A minibinder against an HMA domain-containing protein

The starting design was an 86-residue minibinder that laid its third and fourth helices against an HMA domain-containing protein. All structures and changes in binding described here were computed, and none was measured.

Target sequence: MIRFSVPDMNCGHCTASIEKAIVTIDPHATVTCDLTARSVEVDSALDESALKAAILDAGYGSERQT

Starting design: SPEEEFVAAMKKFARFLESKGYREYAGLSDEEIVELVRSSPDEVSFVRKLRAVKDKYPDDPEADRLYEEVLAAAVRLFEEIREERR

Computed backbone of the complex, before any changes:
């Protein structure tokens, strides 16, 4: 499970785009977006770089949180 | 290296695009390819442009695959550039 900060994620449309981008690549992924924290938590077979690429493909920069 | 990986992936994508008639990236040197990233105002802007190019060929899985390779390499290269600037 990997958690990302996504500072520009500010609406439900944003979360839907990110979820879709990740699930398109890994259909078994679990994606949880928190608009208050501006965070995305992902349980996926994809590694950190691949998840960041998917979030970027959706239009958002991200940084891994510890 | 992230630069070498990005150059290799981008050259493959550029040859694919050229075969489809899209020549913007055709014949670029290694240095010119790296400059595409270094001259970009941010990684989101760079990726949006690249995705718009890939979306010209929506029924071609090779376009998707090559785009994904370039995208993964670009993420690592942008991380390296960000480290340089800290």
């Amino acid at each position: 499970m990997i958690r990302f900060s996504v500072p520009d994620m500010n609406c439900g449309h944003c979360t839907a785009s990110i979820e879709k981008a990740i699930v398109t690549i890994d259909p078994h992924a679990t994606v949880t977006c928190d608009l208050t924290a501006r965070s995305v938590e992902v349980d996926s077979a994809l590694d950190e770089s691949a998840l960041k690429a998917a979030i970027l493909d959706a239009g958002y920069g991200s940084e891994r949180q510890t | 290296s992230p630069e070498e990986e990005f150059v290799a992936a981008m050259k493959k994508f550029a040859r694919f695009l050229e075969s489809k008639g899209y020549r913007e990236y055709a014949g670029l040197s290694d240095e010119e390819i790296v400059e595409l990233v270094r001259s970009s105002p941010d990684e989101v802007s760079f990726v949006r442009k690249l995705r718009a190019v890939k979306d010209k060929y929506p029924d071609d899985p090779e376009a998707d695959r090559l785009y994904e390779e370039v995208l993964a390499a670009a993420v690592r290269l942008f991380e390296e550039i960000r480290e340089e600037r800290r």

From the binder's third helix, Glu43, Val44 and Val47 gathered around target Leu56, while Arg51 paired with target Asp57. From the fourth, Tyr67, Leu71 and Val75 lay along the target helix bearing Ala53, Leu56 and Asp57. Binder Glu79 formed a salt bridge with target Lys52, which also sat near the like charge of binder Arg82. Each trial made a substitution in the current lead, initially this design.

The first trial, V75I, lengthened a valine that rested on target Ala53. Predicted binding was weaker, and the variant could not be placed reliably on the target. There may have been little room for an extra carbon.

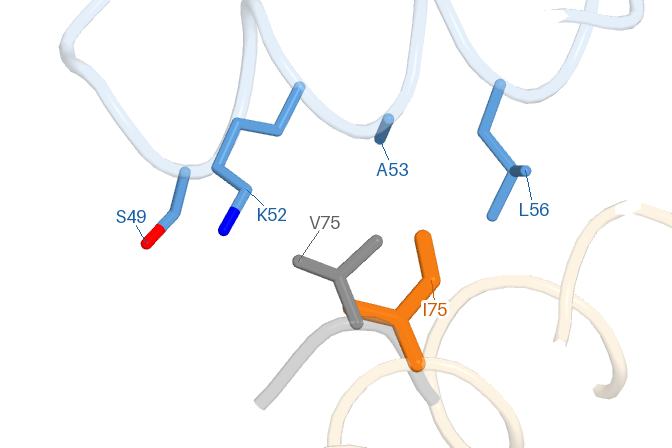
V75I beside target Ser49, Lys52, Ala53 and Leu56, with the old side chain gray, the new one orange and target residues blue. The close-ups each come from a single predicted structure, whose polar contacts are dashed; some don't hold up in repeat predictions, and the text doesn't count them.

E43N put a shorter, neutral amide in place of a glutamate lying against target Leu56. It came out behind in the prediction, with no dependable binding arrangement. Asparagine may have offered the leucine too short a carbon chain.

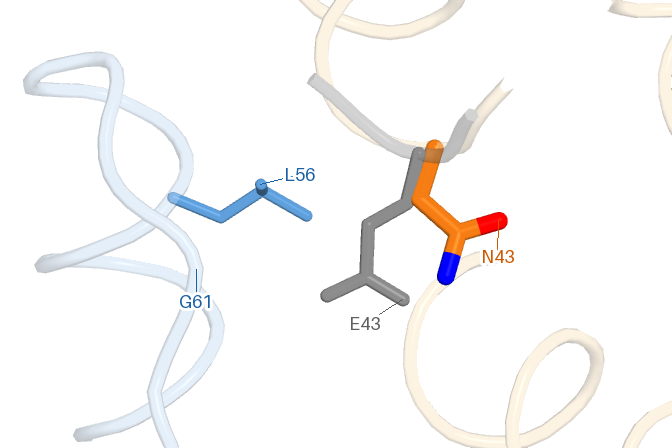
E43N with target Leu56 and Gly61.

R86G removed the binder's terminal side chain, which only grazed target Glu63. Predicted binding was about the same. Glycine made no lasting contact, suggesting that the arginine had contributed little, and the substitution was not kept.

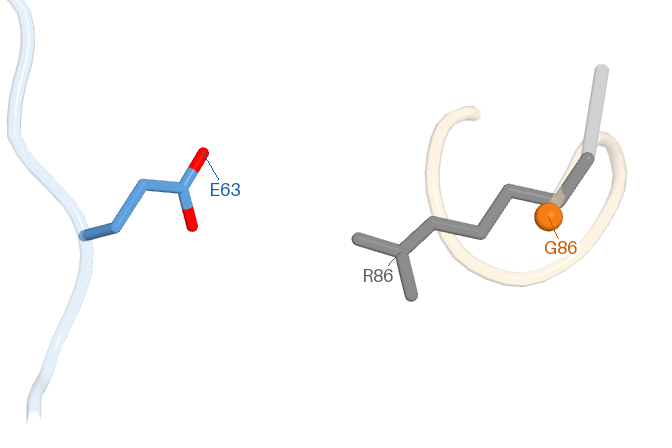
R86G with target Glu63.

E84A trimmed a fourth-helix glutamate that had no regular partner on the target. The variant came out level in the prediction and was set aside. Alanine found no partner either, as expected outside the interface.

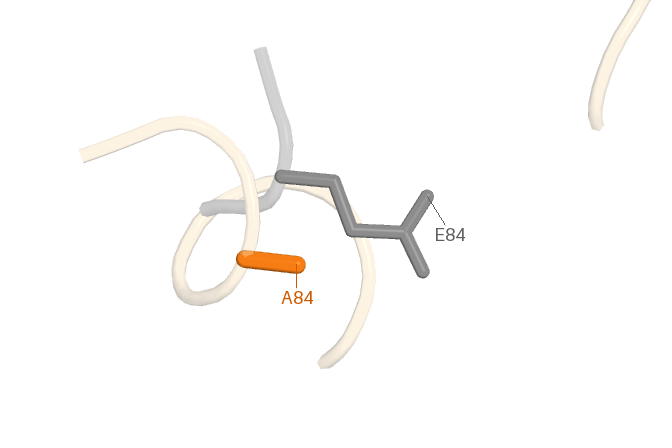
E84A, with no target residue near enough to draw.

V75L returned to the valine on target Ala53, adding a carbon and moving the branch outward. This design was predicted to bind more weakly, and its placement was uncertain. Leucine generally suits helices better than valine, so local fit was the likelier problem.

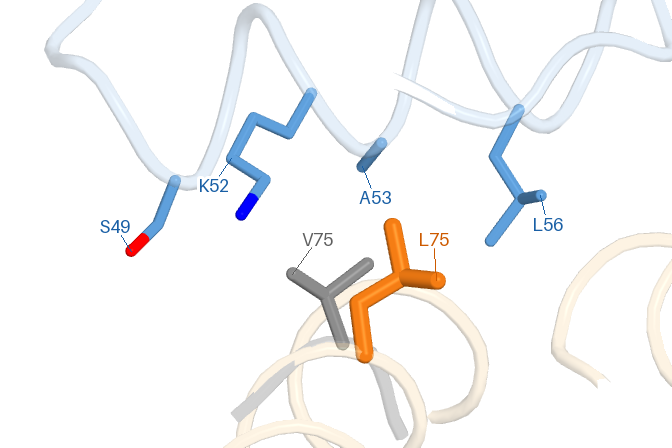
V75L overlaid on the current lead's pose, with target Ser49, Lys52, Ala53 and Leu56.

V47L enlarged a third-helix valine in contact with target Leu56. Predicted binding was weaker, and no trustworthy complex emerged. The longer side chain may have held the helix away from the target.

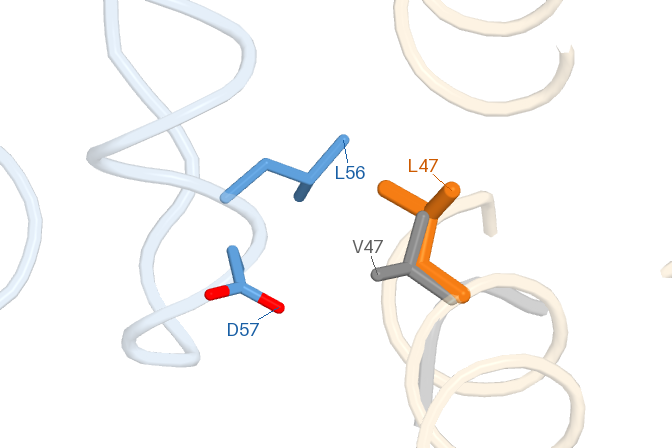
V47L overlaid on the current lead's pose, with target Leu56 and Asp57.

V75D exchanged the valine against target Ala53 for an acid of similar size. It fell behind in the prediction, without a well-defined docking position. Burying a carboxylate against a methyl group is costly, so this site probably cared about polarity as well as size.

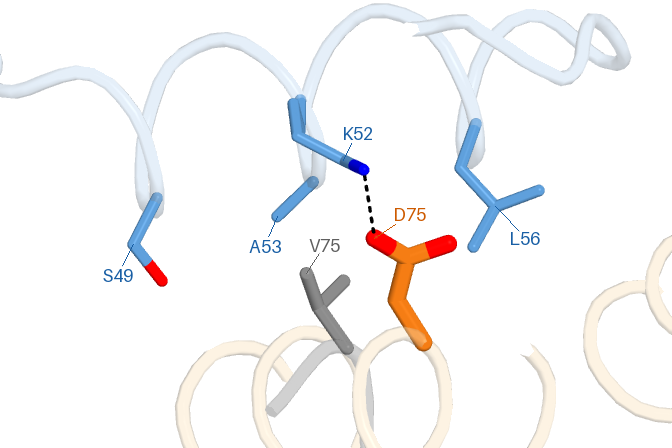
V75D with target Ser49, Lys52, Ala53 and Leu56.

R76S shortened an arginine that brushed target Ser49. Predicted binding hardly moved, and the current lead kept its arginine. Serine made the same glancing contact, so neither side chain appeared to do much in this setting.

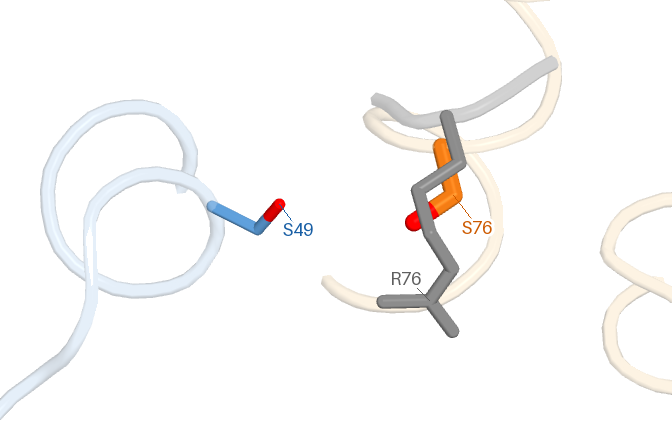
R76S with target Ser49.

L71K replaced a leucine nestled among target Ala53, Leu56 and Asp57. The variant was predicted to bind more weakly and could not be docked convincingly. Although lysine can pair with aspartate, any such attraction probably failed to repay the loss of nonpolar packing.

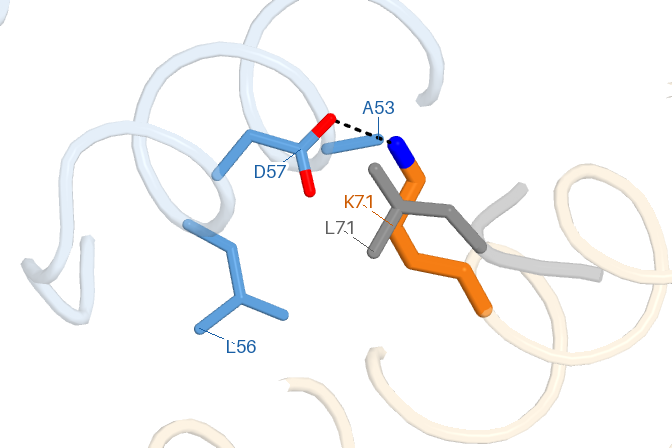
L71K with target Ala53, Leu56 and Asp57.

E43K reversed the charge of the glutamate beside target Leu56. It came out behind in the prediction, with its position unresolved. Lysine has a long carbon chain, so reach alone could not explain both this result and E43N. Both removed a negative charge, but the contacts did not show why that should matter.

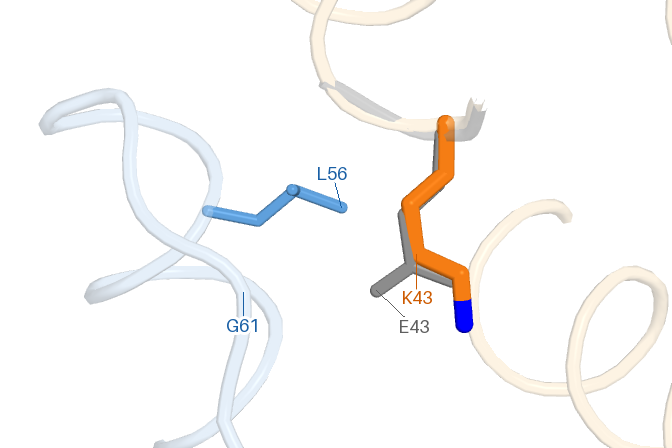
E43K overlaid on the current lead's pose, with target Leu56 and Gly61.

R51H changed the arginine that formed a salt bridge with target Asp57 and hydrogen-bonded to its backbone. Predicted binding was weaker, with no reliable geometry to inspect. Histidine, shorter and mostly neutral, was presumably unable to do both jobs.

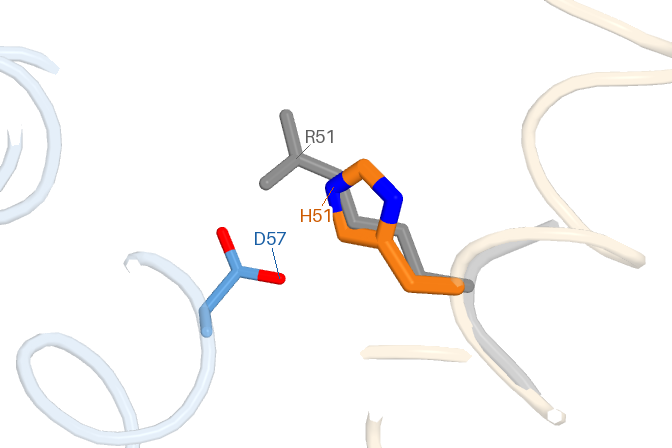
R51H with target Asp57.

E68F put an aromatic ring in place of a fourth-helix glutamate that lacked any consistent target contact. Predicted binding was far stronger, and this variant became the current lead. Phe68 settled against target Ile25, Ala53 and Asp57. Elsewhere, binder Arg76 gained a hydrogen bond to target Ser49, while binder Val44 lost its packing with target Leu56. The ring probably helped by covering unused nonpolar surface, and removing an acid near target Asp57 may have helped too.

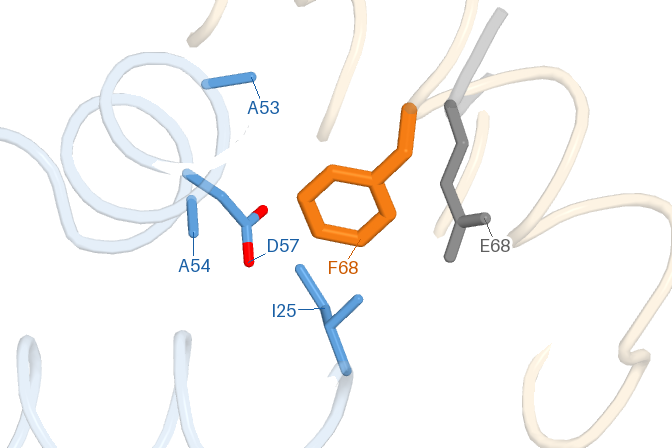
E68F with target Ile25, Ala53, Ala54 and Asp57.

V44S introduced a small polar residue where valine leaned on target Tyr60. It came out behind the current lead in the prediction. Serine lost that contact and only skimmed target Leu56, suggesting that the tyrosine needed a nonpolar partner.

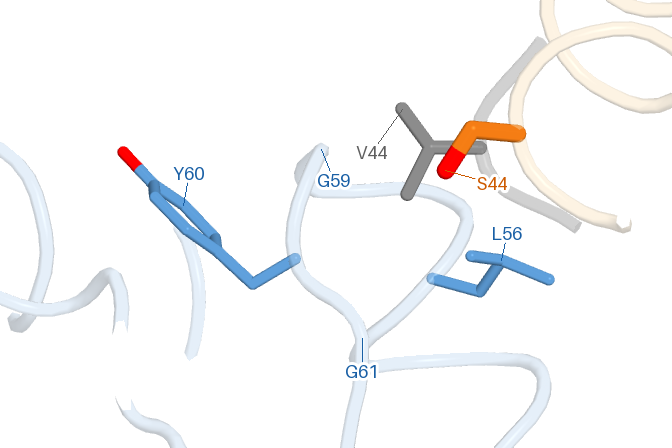
V44S with target Leu56, Gly59, Tyr60 and Gly61.

V47A shrank the valine facing target Leu56. The design was predicted to bind more tightly and became the current lead, carrying E68F+V47A. Alanine still packed against that leucine, and no new contact explained the gain. Together with V47L, the result suggested a tight space that favored a small side chain, although alanine's preference for helices may also have contributed.

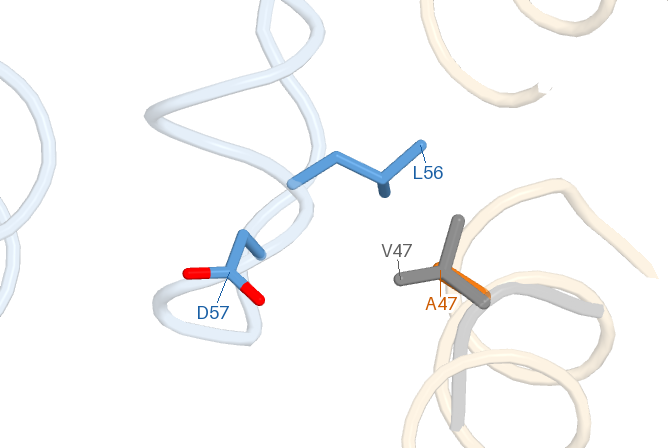
V47A with target Leu56 and Asp57.

A72H placed a polar ring where alanine touched target Ser49. Predicted binding was essentially unchanged, so the substitution was not carried forward. His72 hydrogen-bonded to target Ser49 and lay against it and Ala50. Binder Phe68 traded target Asp57 for Ala54, binder Val75 gained target Ser49 and Ala53, and binder Leu71 lost target Ala53. The cost of taking histidine out of water may have cancelled the value of its new contacts.

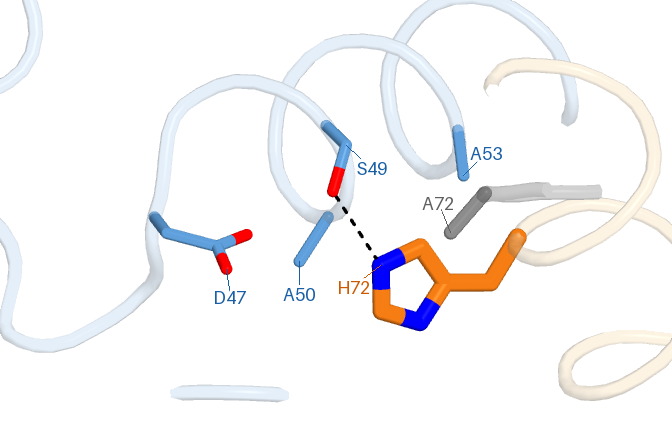
A72H with target Asp47, Ser49, Ala50 and Ala53.

A72I replaced the same alanine on target Ser49 with a branched hydrocarbon side chain. It came out ahead in the prediction and became the current lead. Ile72 covered target Ala50 and Ala53. Binder Phe68 and Leu71 shifted their contacts as they had with histidine, binder Val75 gained target Ala53, and binder Arg76 formed a salt bridge with target Asp47. Because the shared shifts had brought no net gain with A72H, the nonpolar match to the alanines and the new salt bridge were the likelier causes.

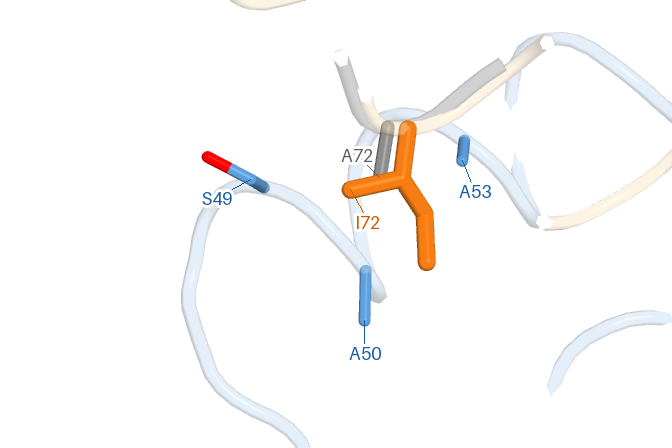
A72I with target Ser49, Ala50 and Ala53.

V75F introduced an aromatic ring at the valine that now lay against target Lys52 and Ala53. Predicted binding was far weaker, and no credible placement was found. As with isoleucine and leucine at this position, crowding seemed the likely reason.

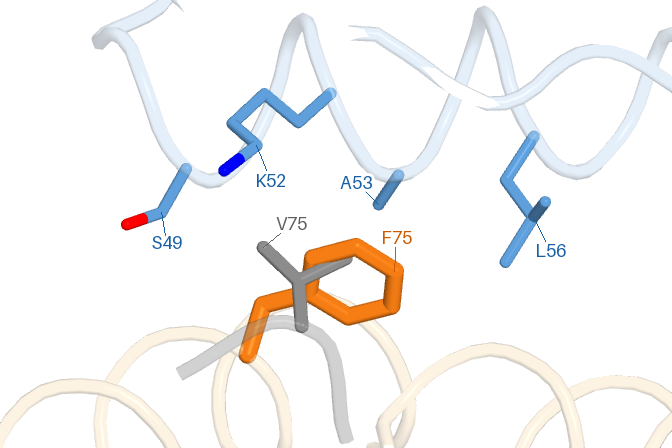
V75F with target Ser49, Lys52, Ala53 and Leu56.

The best design overall was V47A+E68F+A72I. It was predicted to bind far more tightly than the starting design, and its interface was modelled with confidence.

Final design: SPEEEFVAAMKKFARFLESKGYREYAGLSDEEIVELVRSSPDEVSFARKLRAVKDKYPDDPEADRLYFEVLIAAVRLFEEIREERR

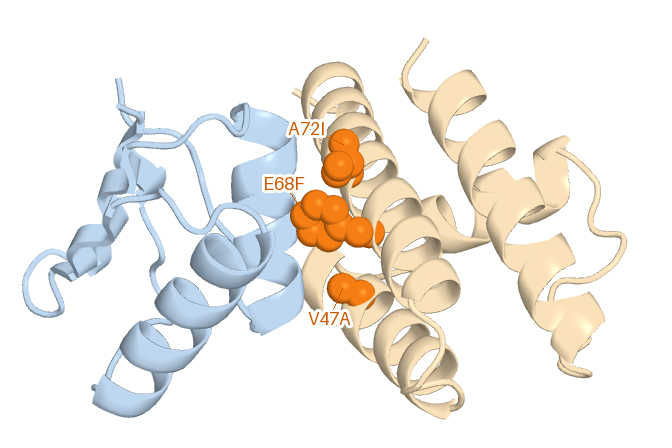
The whole final complex, with the target pale blue, the binder pale orange and the side chains of V47A+E68F+A72I as orange spheres.

The predictions favored a binder that covered the target's Ile25, Ala50, Ala53 and Ala54 with substantial nonpolar side chains, namely phenylalanine at binder position 68 and isoleucine at 72. Elsewhere, compact residues did best: alanine at binder position 47 against target Leu56, and valine at 75 against target Lys52 and Ala53. Binder Val44 and Leu71 completed the packing. Around it, the best model held target Asp57 with binder Arg51 and Tyr67, and paired binder Arg76, Glu79 and Arg82 with target Asp47, Lys52 and Glu63, respectively, although those outer salt bridges were not tested separately.

On the binder, the predictions argued against enlarging Val75 or making it acidic, putting leucine at 47, introducing polar residues at 44 or 71, and giving up Glu43 or Arg51. Positions 84 and 86 tolerated the changes tried. Overall, they favored nonpolar side chains sized to each site, with a long, positively charged partner for target Asp57.